The target is a Spy/CpxP family protein refolding chaperone from Undibacterium, with the sequence: MKRHQQWIISGLLAAVCSSAAWAQTPPPPPPAEPGHPHHPAGQMDMEKWHEKARERMAKRQAELHDQLKITAAQEGVWKTFIQSMEPKMPPKPRDPHEMDKLNAVERMEKNLDGMREHQAQMQTRLTAMKNLYAALNPEQQKIFDEQHKRIKKEMQDRMAKQMMRRDPPAPDRP

The starting design is a 75-residue minibinder with three helices: PSLLEQMIDAIDNSPNPELQRLNNLLYIVVRFAPPPEDEEEMSEEEREDQEFVDEQLRIITERIARIVEEERAAQ

Co-folded model of the target and the binder:
Amino acid sequence: MKRHQQWIISGLLAAVCSSAAWAQTPPPPPPAEPGHPHHPAGQMDMEKWHEKARERMAKRQAELHDQLKITAAQEGVWKTFIQSMEPKMPPKPRDPHEMDKLNAVERMEKNLDGMREHQAQMQTRLTAMKNLYAALNPEQQKIFDEQHKRIKKEMQDRMAKQMMRRDPPAPDRP
Amino acid sequence: PSLLEQMIDAIDNSPNPELQRLNNLLYIVVRFAPPPEDEEEMSEEEREDQEFVDEQLRIITERIARIVEEERAAQ
Repeated sequence: MKRHQQWIISGLLAAVCSSAAWAQTPPPPPPAEPGHPHHPAGQMDMEKWHEKARERMAKRQAELHDQLKITAAQEGVWKTFIQSMEPKMPPKPRDPHEMDKLNAVERMEKNLDGMREHQAQMQTRLTAMKNLYAALNPEQQKIFDEQHKRIKKEMQDRMAKQMMRRDPPAPDRP
Repeated sequence: PSLLEQMIDAIDNSPNPELQRLNNLLYIVVRFAPPPEDEEEMSEEEREDQEFVDEQLRIITERIARIVEEERAAQ
């Protein structure tokens, strides 16, 4: 469980950083020296953020637990649901140099393994969600559905906010 | 349609595995992040949480936008 939580933060940031660092601003000048430890310092900061993020995620989980008024009889399915919602370790640690060493067949195999693992994660989440939902009474189900709708709307709102920062509107609005 | 509208449609409907992975990552970040609140009422810990979450959202959103732009350019 502790390694699983560490993987959540490391997997998230590594995957997104490899794709995102280059799109909006010209890169800064090359790092001063090849030996300068940009990566290790960044990892230490991520581990600190991971622990804080895990604590904050636990607070949100506790808030939903209280809003649903999860009973003692429901705690088992609740715990399984929360565990299923945590991101699992990627099929492989995100190391760009490891991917560069793979030949075409090996890359295709890794891609397929990743798809299979993602599908298995989604199946596990669906099963856990079905089991929780079935154990909820109608009032609890209504609260759960309202939270799901709120999260979907919030995803869209937060994407919109980030897009405003990426490509702010022209000074003279139509 | 706007790029944002295309992104919303793509994460809901595209079979692209990377978009689906990013969609799932976005959902988890939003689901477990603190709700957005006025900055005046946030504790220092909550403000740090929001900064971390905002950075994750920026990275995820930028990657989604880039994939959508690339798919549209290939059309």

The site is mostly helical. Binder helix 1 lies along target Q156, M159, A160 and M163. Helix 2 rests against target I151 and M155 and reaches across to M57, M85 and H118. Helix 3 runs from target W49 and R56 to Q162, M163 and R166. The surface thus mixes hydrophobic side chains, especially methionines, with positively charged ones. All structures and outcomes here are computed rather than measured, with each mutation judged from a predicted complex.

The first mutant combines L4->G and I8->A in helix 1, and its predicted affinity is about the same as that of the starting design. L4 lies against target M159 and A160, and I8 against target Q156, whereas the smaller replacements only graze the surface. The binder shifts, losing the D12 salt bridge to target K152 but bringing L3 and M7 onto target A160 and M159, which may compensate. The starting design remains the parent, the best design so far and the one from which the next mutant is made.

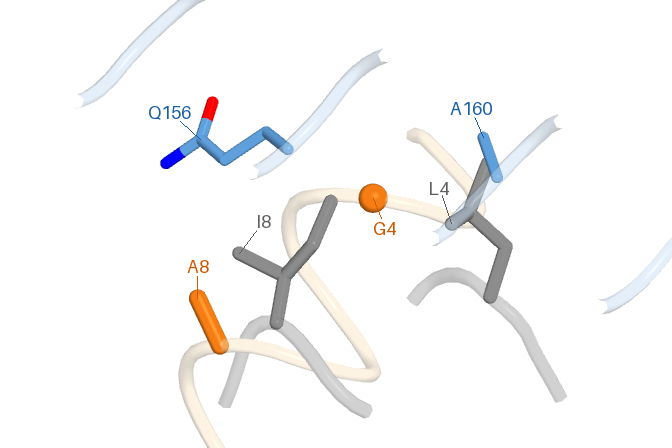
L4->G and I8->A near target Q156 and A160, with the old binder laid onto the new pose, old side chains in gray, new ones in orange and target residues in blue. In every panel, a dashed line is a polar contact in that particular model; some don't hold up in repeat predictions, and the text doesn't count them.

T61->Q, in helix 3, gives a poorer predicted binder and is dropped. The threonine nestles among target M159, Q162 and M163. A longer polar side chain may fit badly there, but the mutant cannot be placed reliably on the target, so its contacts are unknown.

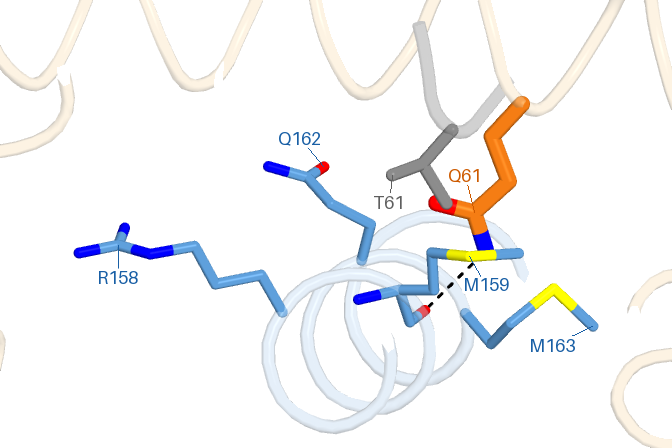
T61->Q with target R158, M159, Q162 and M163.

With R21->Y in helix 2, predicted binding is essentially unchanged. Neither side chain keeps a consistent contact with the target, which probably explains why trading a charge for a ring matters so little. The parent stays.

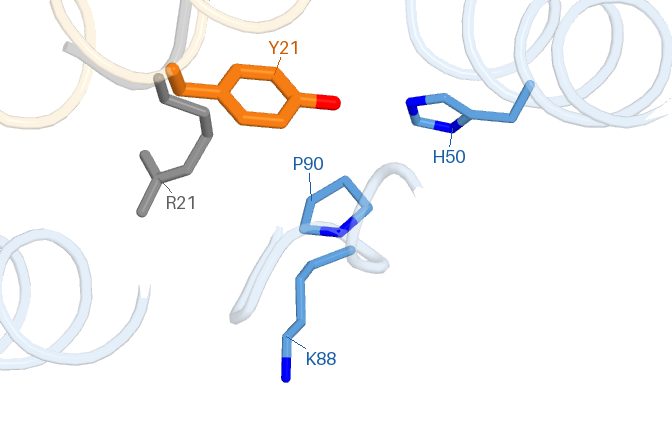
R21->Y with target H50, K88 and P90, the old binder superposed on the new pose.

I28->D, also in helix 2, is predicted to strengthen binding. The isoleucine only brushes target P87 and R125, while the aspartate forms a salt bridge with R125. The likely gain comes from replacing an underused hydrophobic group with a charge that complements its neighbour. The pose also adjusts: M7 and I8 take the place of L26 on target M159, and binder R31 comes close to target R125, a repulsion the aspartate may soften. This mutant becomes the parent.

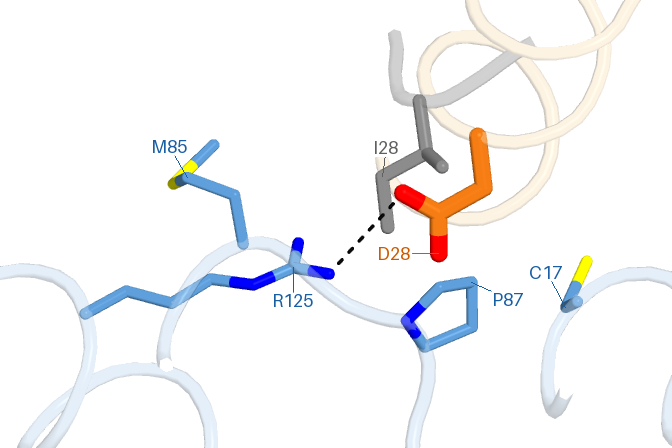
I28->D beside target M85, P87 and R125.

P17->Y, early in helix 2, makes little difference to predicted affinity. In this parent the proline has no lasting contact, and the tyrosine reaches target M115 and H118. Meanwhile binder I8 leaves target M159, so one gain may be offset by a loss elsewhere. The mutation is not kept.

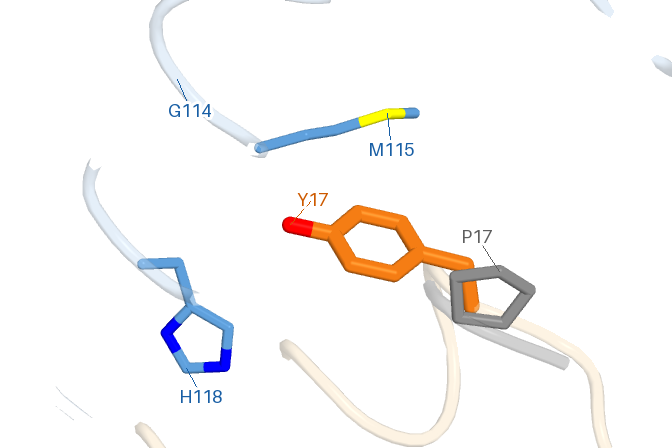
P17->Y near target G114, M115 and H118.

When helix 1 receives D12->Y, the modelled interface deteriorates. The aspartate forms a salt bridge with target K152; tyrosine still leans on that lysine but cannot match its charge. The backbone hydrogen bond from binder V30 to target R60 also disappears as the pose moves. Ring packing seems a poor exchange for these polar interactions, and D12 stays.

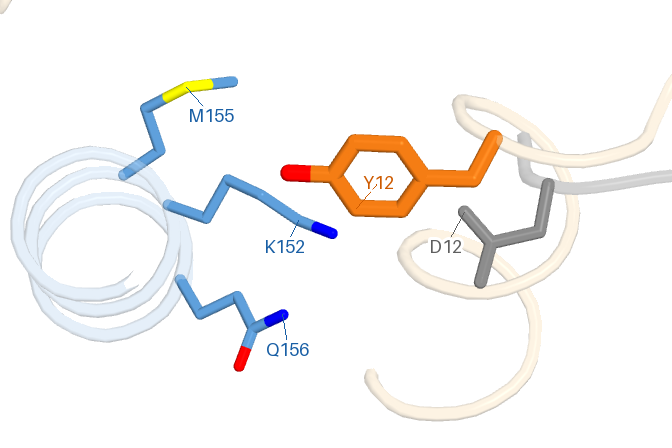
D12->Y with target K152, M155 and Q156.

The V30->Q mutant, altered in helix 2, is expected to be a weaker binder. Valine fits against target E154 and M155 while its backbone bonds to target R60. Glutamine makes hydrogen bonds to target E154 and R158, but gives up M155 and R60, and binder P34 loses its backbone bond to target R158. New hydrogen bonds from a flexible side chain apparently do not repay the loss of compact packing and backbone contacts. V30 is retained.

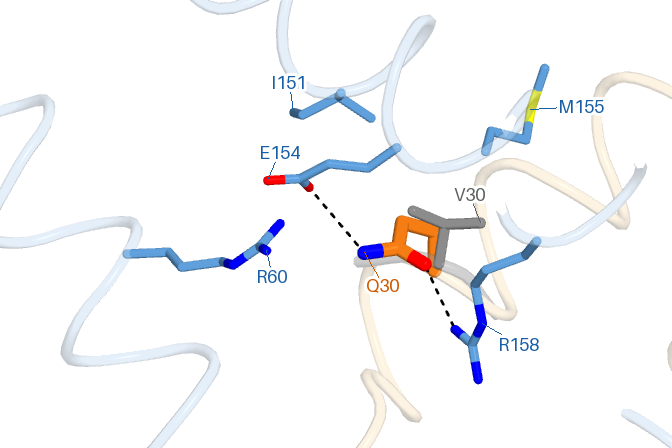
V30->Q among target R60, E154, M155 and R158.

Pairing P34->E, in the loop after helix 2, with L57->H in helix 3 lowers predicted affinity. Proline touches target R56 and bonds through its backbone to target R158. Glutamate exchanges these for a salt bridge with target R60, but also approaches the negative charge of target E154. At position 57, histidine keeps the leucine's contact with target R158 and swaps Q162 for M159. Either mutation could be responsible, and neither is carried forward.

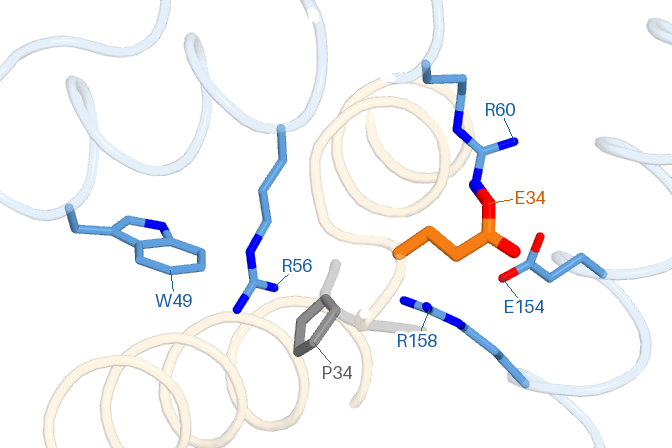
P34->E with target R56, R60, E154 and R158.

A33->E in the same loop, together with R58->V in helix 3, yields a far poorer predicted binder. Both original residues merely skim the target, and both replacements gain something: glutamate a salt bridge with target K59, valine firmer contact with target Q162. However, the binder moves, P34 loses its hold on target R56 and R158, and E45 loses its salt bridge to target K48. These indirect losses may explain the large drop, though the two mutations cannot be judged separately. Both are discarded.

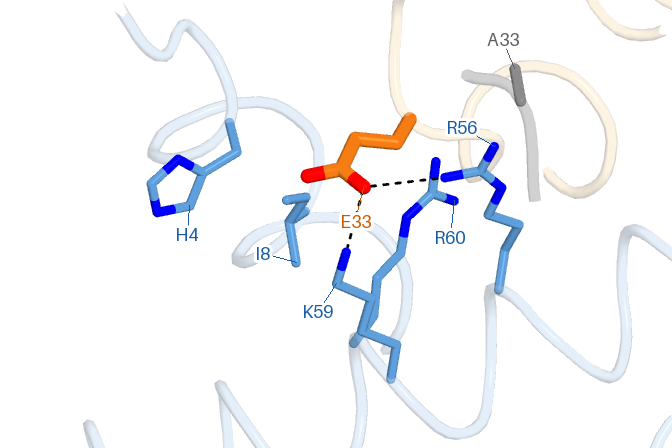
A33->E near target R56, K59 and R60, with the old binder overlaid on the new pose.

After E45->G in helix 3, the modelled interface is about as good as before. Glycine gives up the salt bridge to target K48 and most of the contact with target K52, while binder F32 settles against target W49. The bridge appears dispensable here, or else the new packing makes up for it. The parent is unchanged.

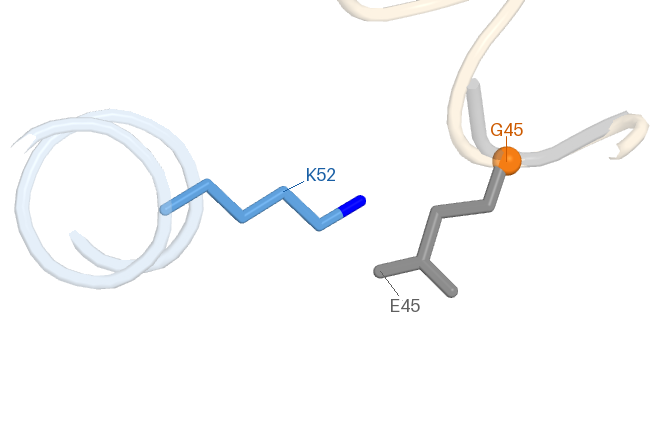
E45->G beside target K52, with the old binder placed on the new pose.

L25->W in helix 2 is predicted neither to strengthen nor to weaken binding appreciably. Neither residue engages the target steadily in these models, so the larger ring seems to find nothing to cover. Some contacts elsewhere slip without evident cost, and L25 remains.

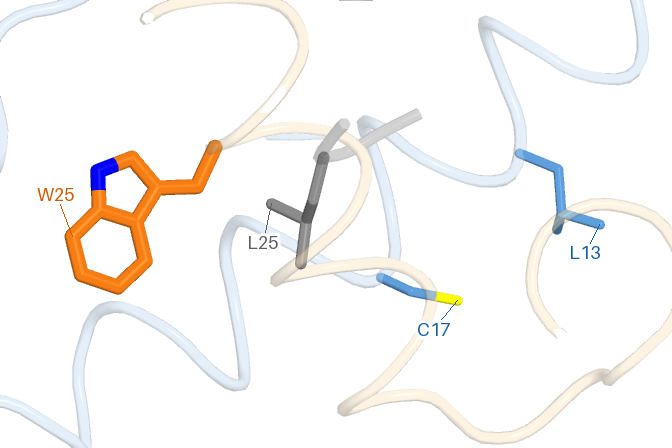
L25->W near target L13 and C17.

With D49->F in helix 3, predicted affinity is higher. The aspartate touches target W49 and forms a salt bridge with target R56. Phenylalanine sacrifices that bridge but spreads across target W49, K52, A53 and R56. Lysine and arginine have hydrocarbon stems, which together with tryptophan and alanine plausibly make a good bed for an aromatic ring. In the adjusted pose, binder R31 also meets target M57 and M85, and L26 returns to target M159. D49->F joins I28->D in the parent.

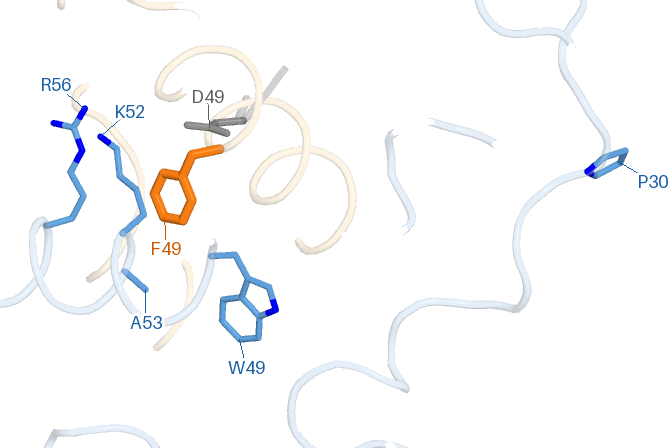
D49->F with target W49, K52, A53 and R56.

T61->I, in helix 3, is predicted to weaken binding. Isoleucine keeps the contacts with target M159 and Q162 but loses M163, and the shifted binder lifts R31 off target M57 and F32 off target A53. Since polar glutamine and nonpolar isoleucine both fare worse, the small size of threonine may be what suits this spot. It stays in place.

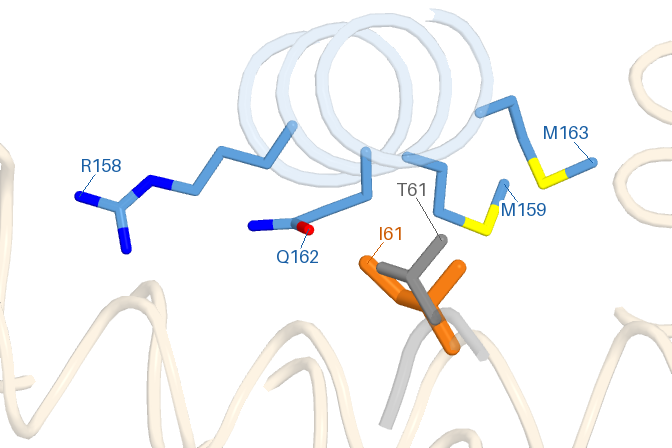
T61->I among target R158, M159, Q162 and M163.

The mutant carrying F32->M in helix 2 and Q56->M in helix 3 is a better predicted binder. Phenylalanine rests on target A53, whereas methionine reaches target I9, L12, A53 and M57, perhaps because a flexible chain follows this hydrophobic surface better than a rigid ring. Position 56 stays peripheral, glancing off target A21 and W22 before and L13 afterwards. Binder N24 also gains a hydrogen bond to target H118. The contacts point toward M32, but neither mutation is tested alone, so the credit belongs to the pair. Both enter the parent.

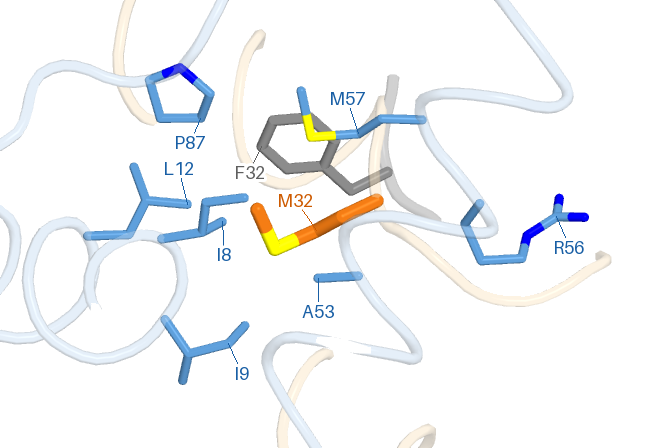
F32->M with target I9, L12, A53 and M57.

I11->M in helix 1 leaves predicted affinity roughly level. Isoleucine touches target M159, and methionine finds no regular partner. Binder L4, L26 and T61 also cover M159, which may make the loss tolerable. The parent keeps I11.

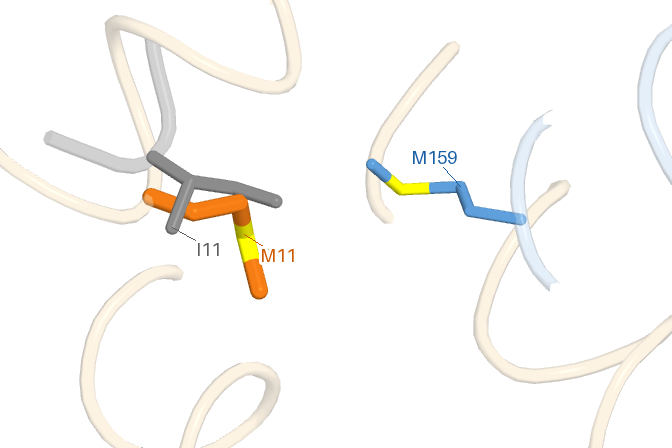
I11->M beside target M159.

R31->W, in helix 2, is expected to make a weaker binder. Despite lying near the like charge of target R125, the arginine stretches along target M57, R60 and M85, hydrogen bonds to the backbone of M85, and uses its own backbone to bond with R60. Tryptophan retains only packing against R60. A bulky ring probably cannot reproduce that combination of reach and hydrogen bonding, and the mutation is dropped.

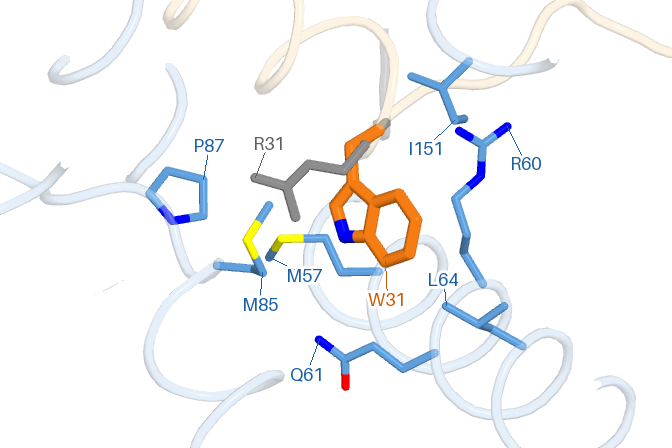
R31->W among target M57, R60, M85 and P87.

E48->A in helix 3 lowers predicted affinity. Glutamate lies against target W49, which alanine scarcely reaches, suggesting that its length matters here. As the pose shifts, R31 also loses its bond to the backbone of target M85, and M32 parts from target M57. E48 is retained.

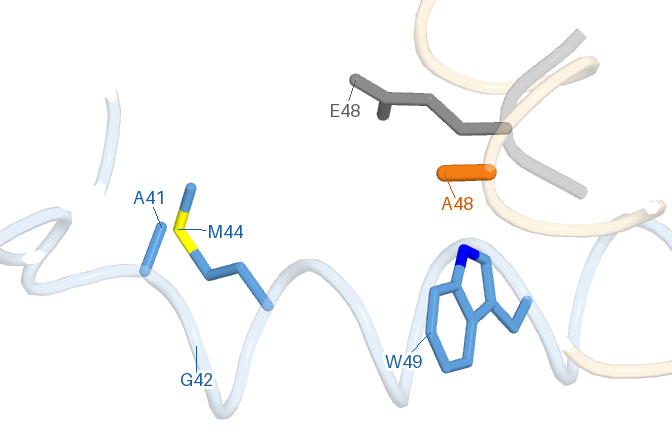
E48->A near target M44 and W49.

With E18->W in helix 2, predicted binding stays about the same. Glutamate has no stable partner, while tryptophan lies on target N111 and M115. Other contacts rearrange, including the loss of R31's packing against target M57 and its backbone bond to target R60, so gains and losses may cancel. The mutation is not adopted.

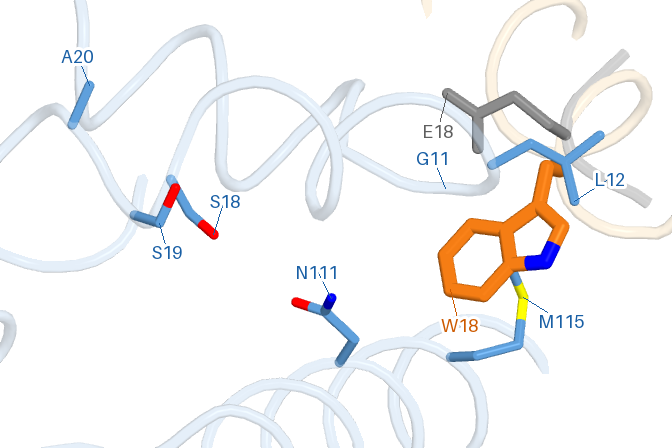
E18->W with target S18, S19, N111 and M115.

The best design overall carries I28->D, F32->M, D49->F and Q56->M. Its interface is modelled with confidence, and it is a far better predicted binder than the start. Its sequence is: PSLLEQMIDAIDNSPNPELQRLNNLLYDVVRMAPPPEDEEEMSEEEREFQEFVDEMLRIITERIARIVEEERAAQ

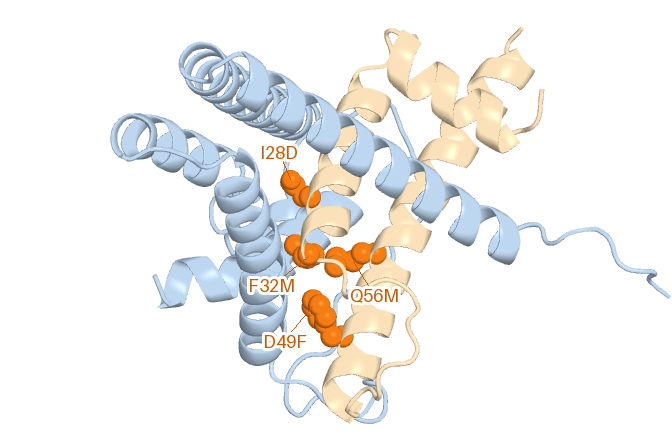
The whole final complex, with the target in pale blue, the binder in pale orange and side chains that differ from the start as orange spheres.

Against this target, the predictions favor broad hydrophobic packing supported by well-placed polar contacts. They favor an aromatic ring at binder position 49, against target W49, K52 and A53, with E48 and F52 also covering W49. They favor methionine at 32, facing target I9, L12, A53 and M57, at least when paired with methionine at 56. Compact side chains suit the target helix that runs through M155 and M163, namely valine at 30 and threonine at 61. Aspartate is preferred at 28, opposite target R125, and over tyrosine at 12, opposite target K152. Arginine at 31 supplies both packing and a hydrogen bond to the target backbone.

The predictions disfavor larger residues at 30 and 61, tryptophan at 31 and shortening E48 to alanine. They also suggest caution with glutamate at loop positions 33 and 34, although each appears only alongside another mutation. Aromatic rings added at 17, 18, 21 or 25 bring no clear benefit. A new salt bridge or hydrogen bond is not enough by itself in these models, and it should be weighed against the packing it displaces and the binder's backbone bonds to target R60 and R158.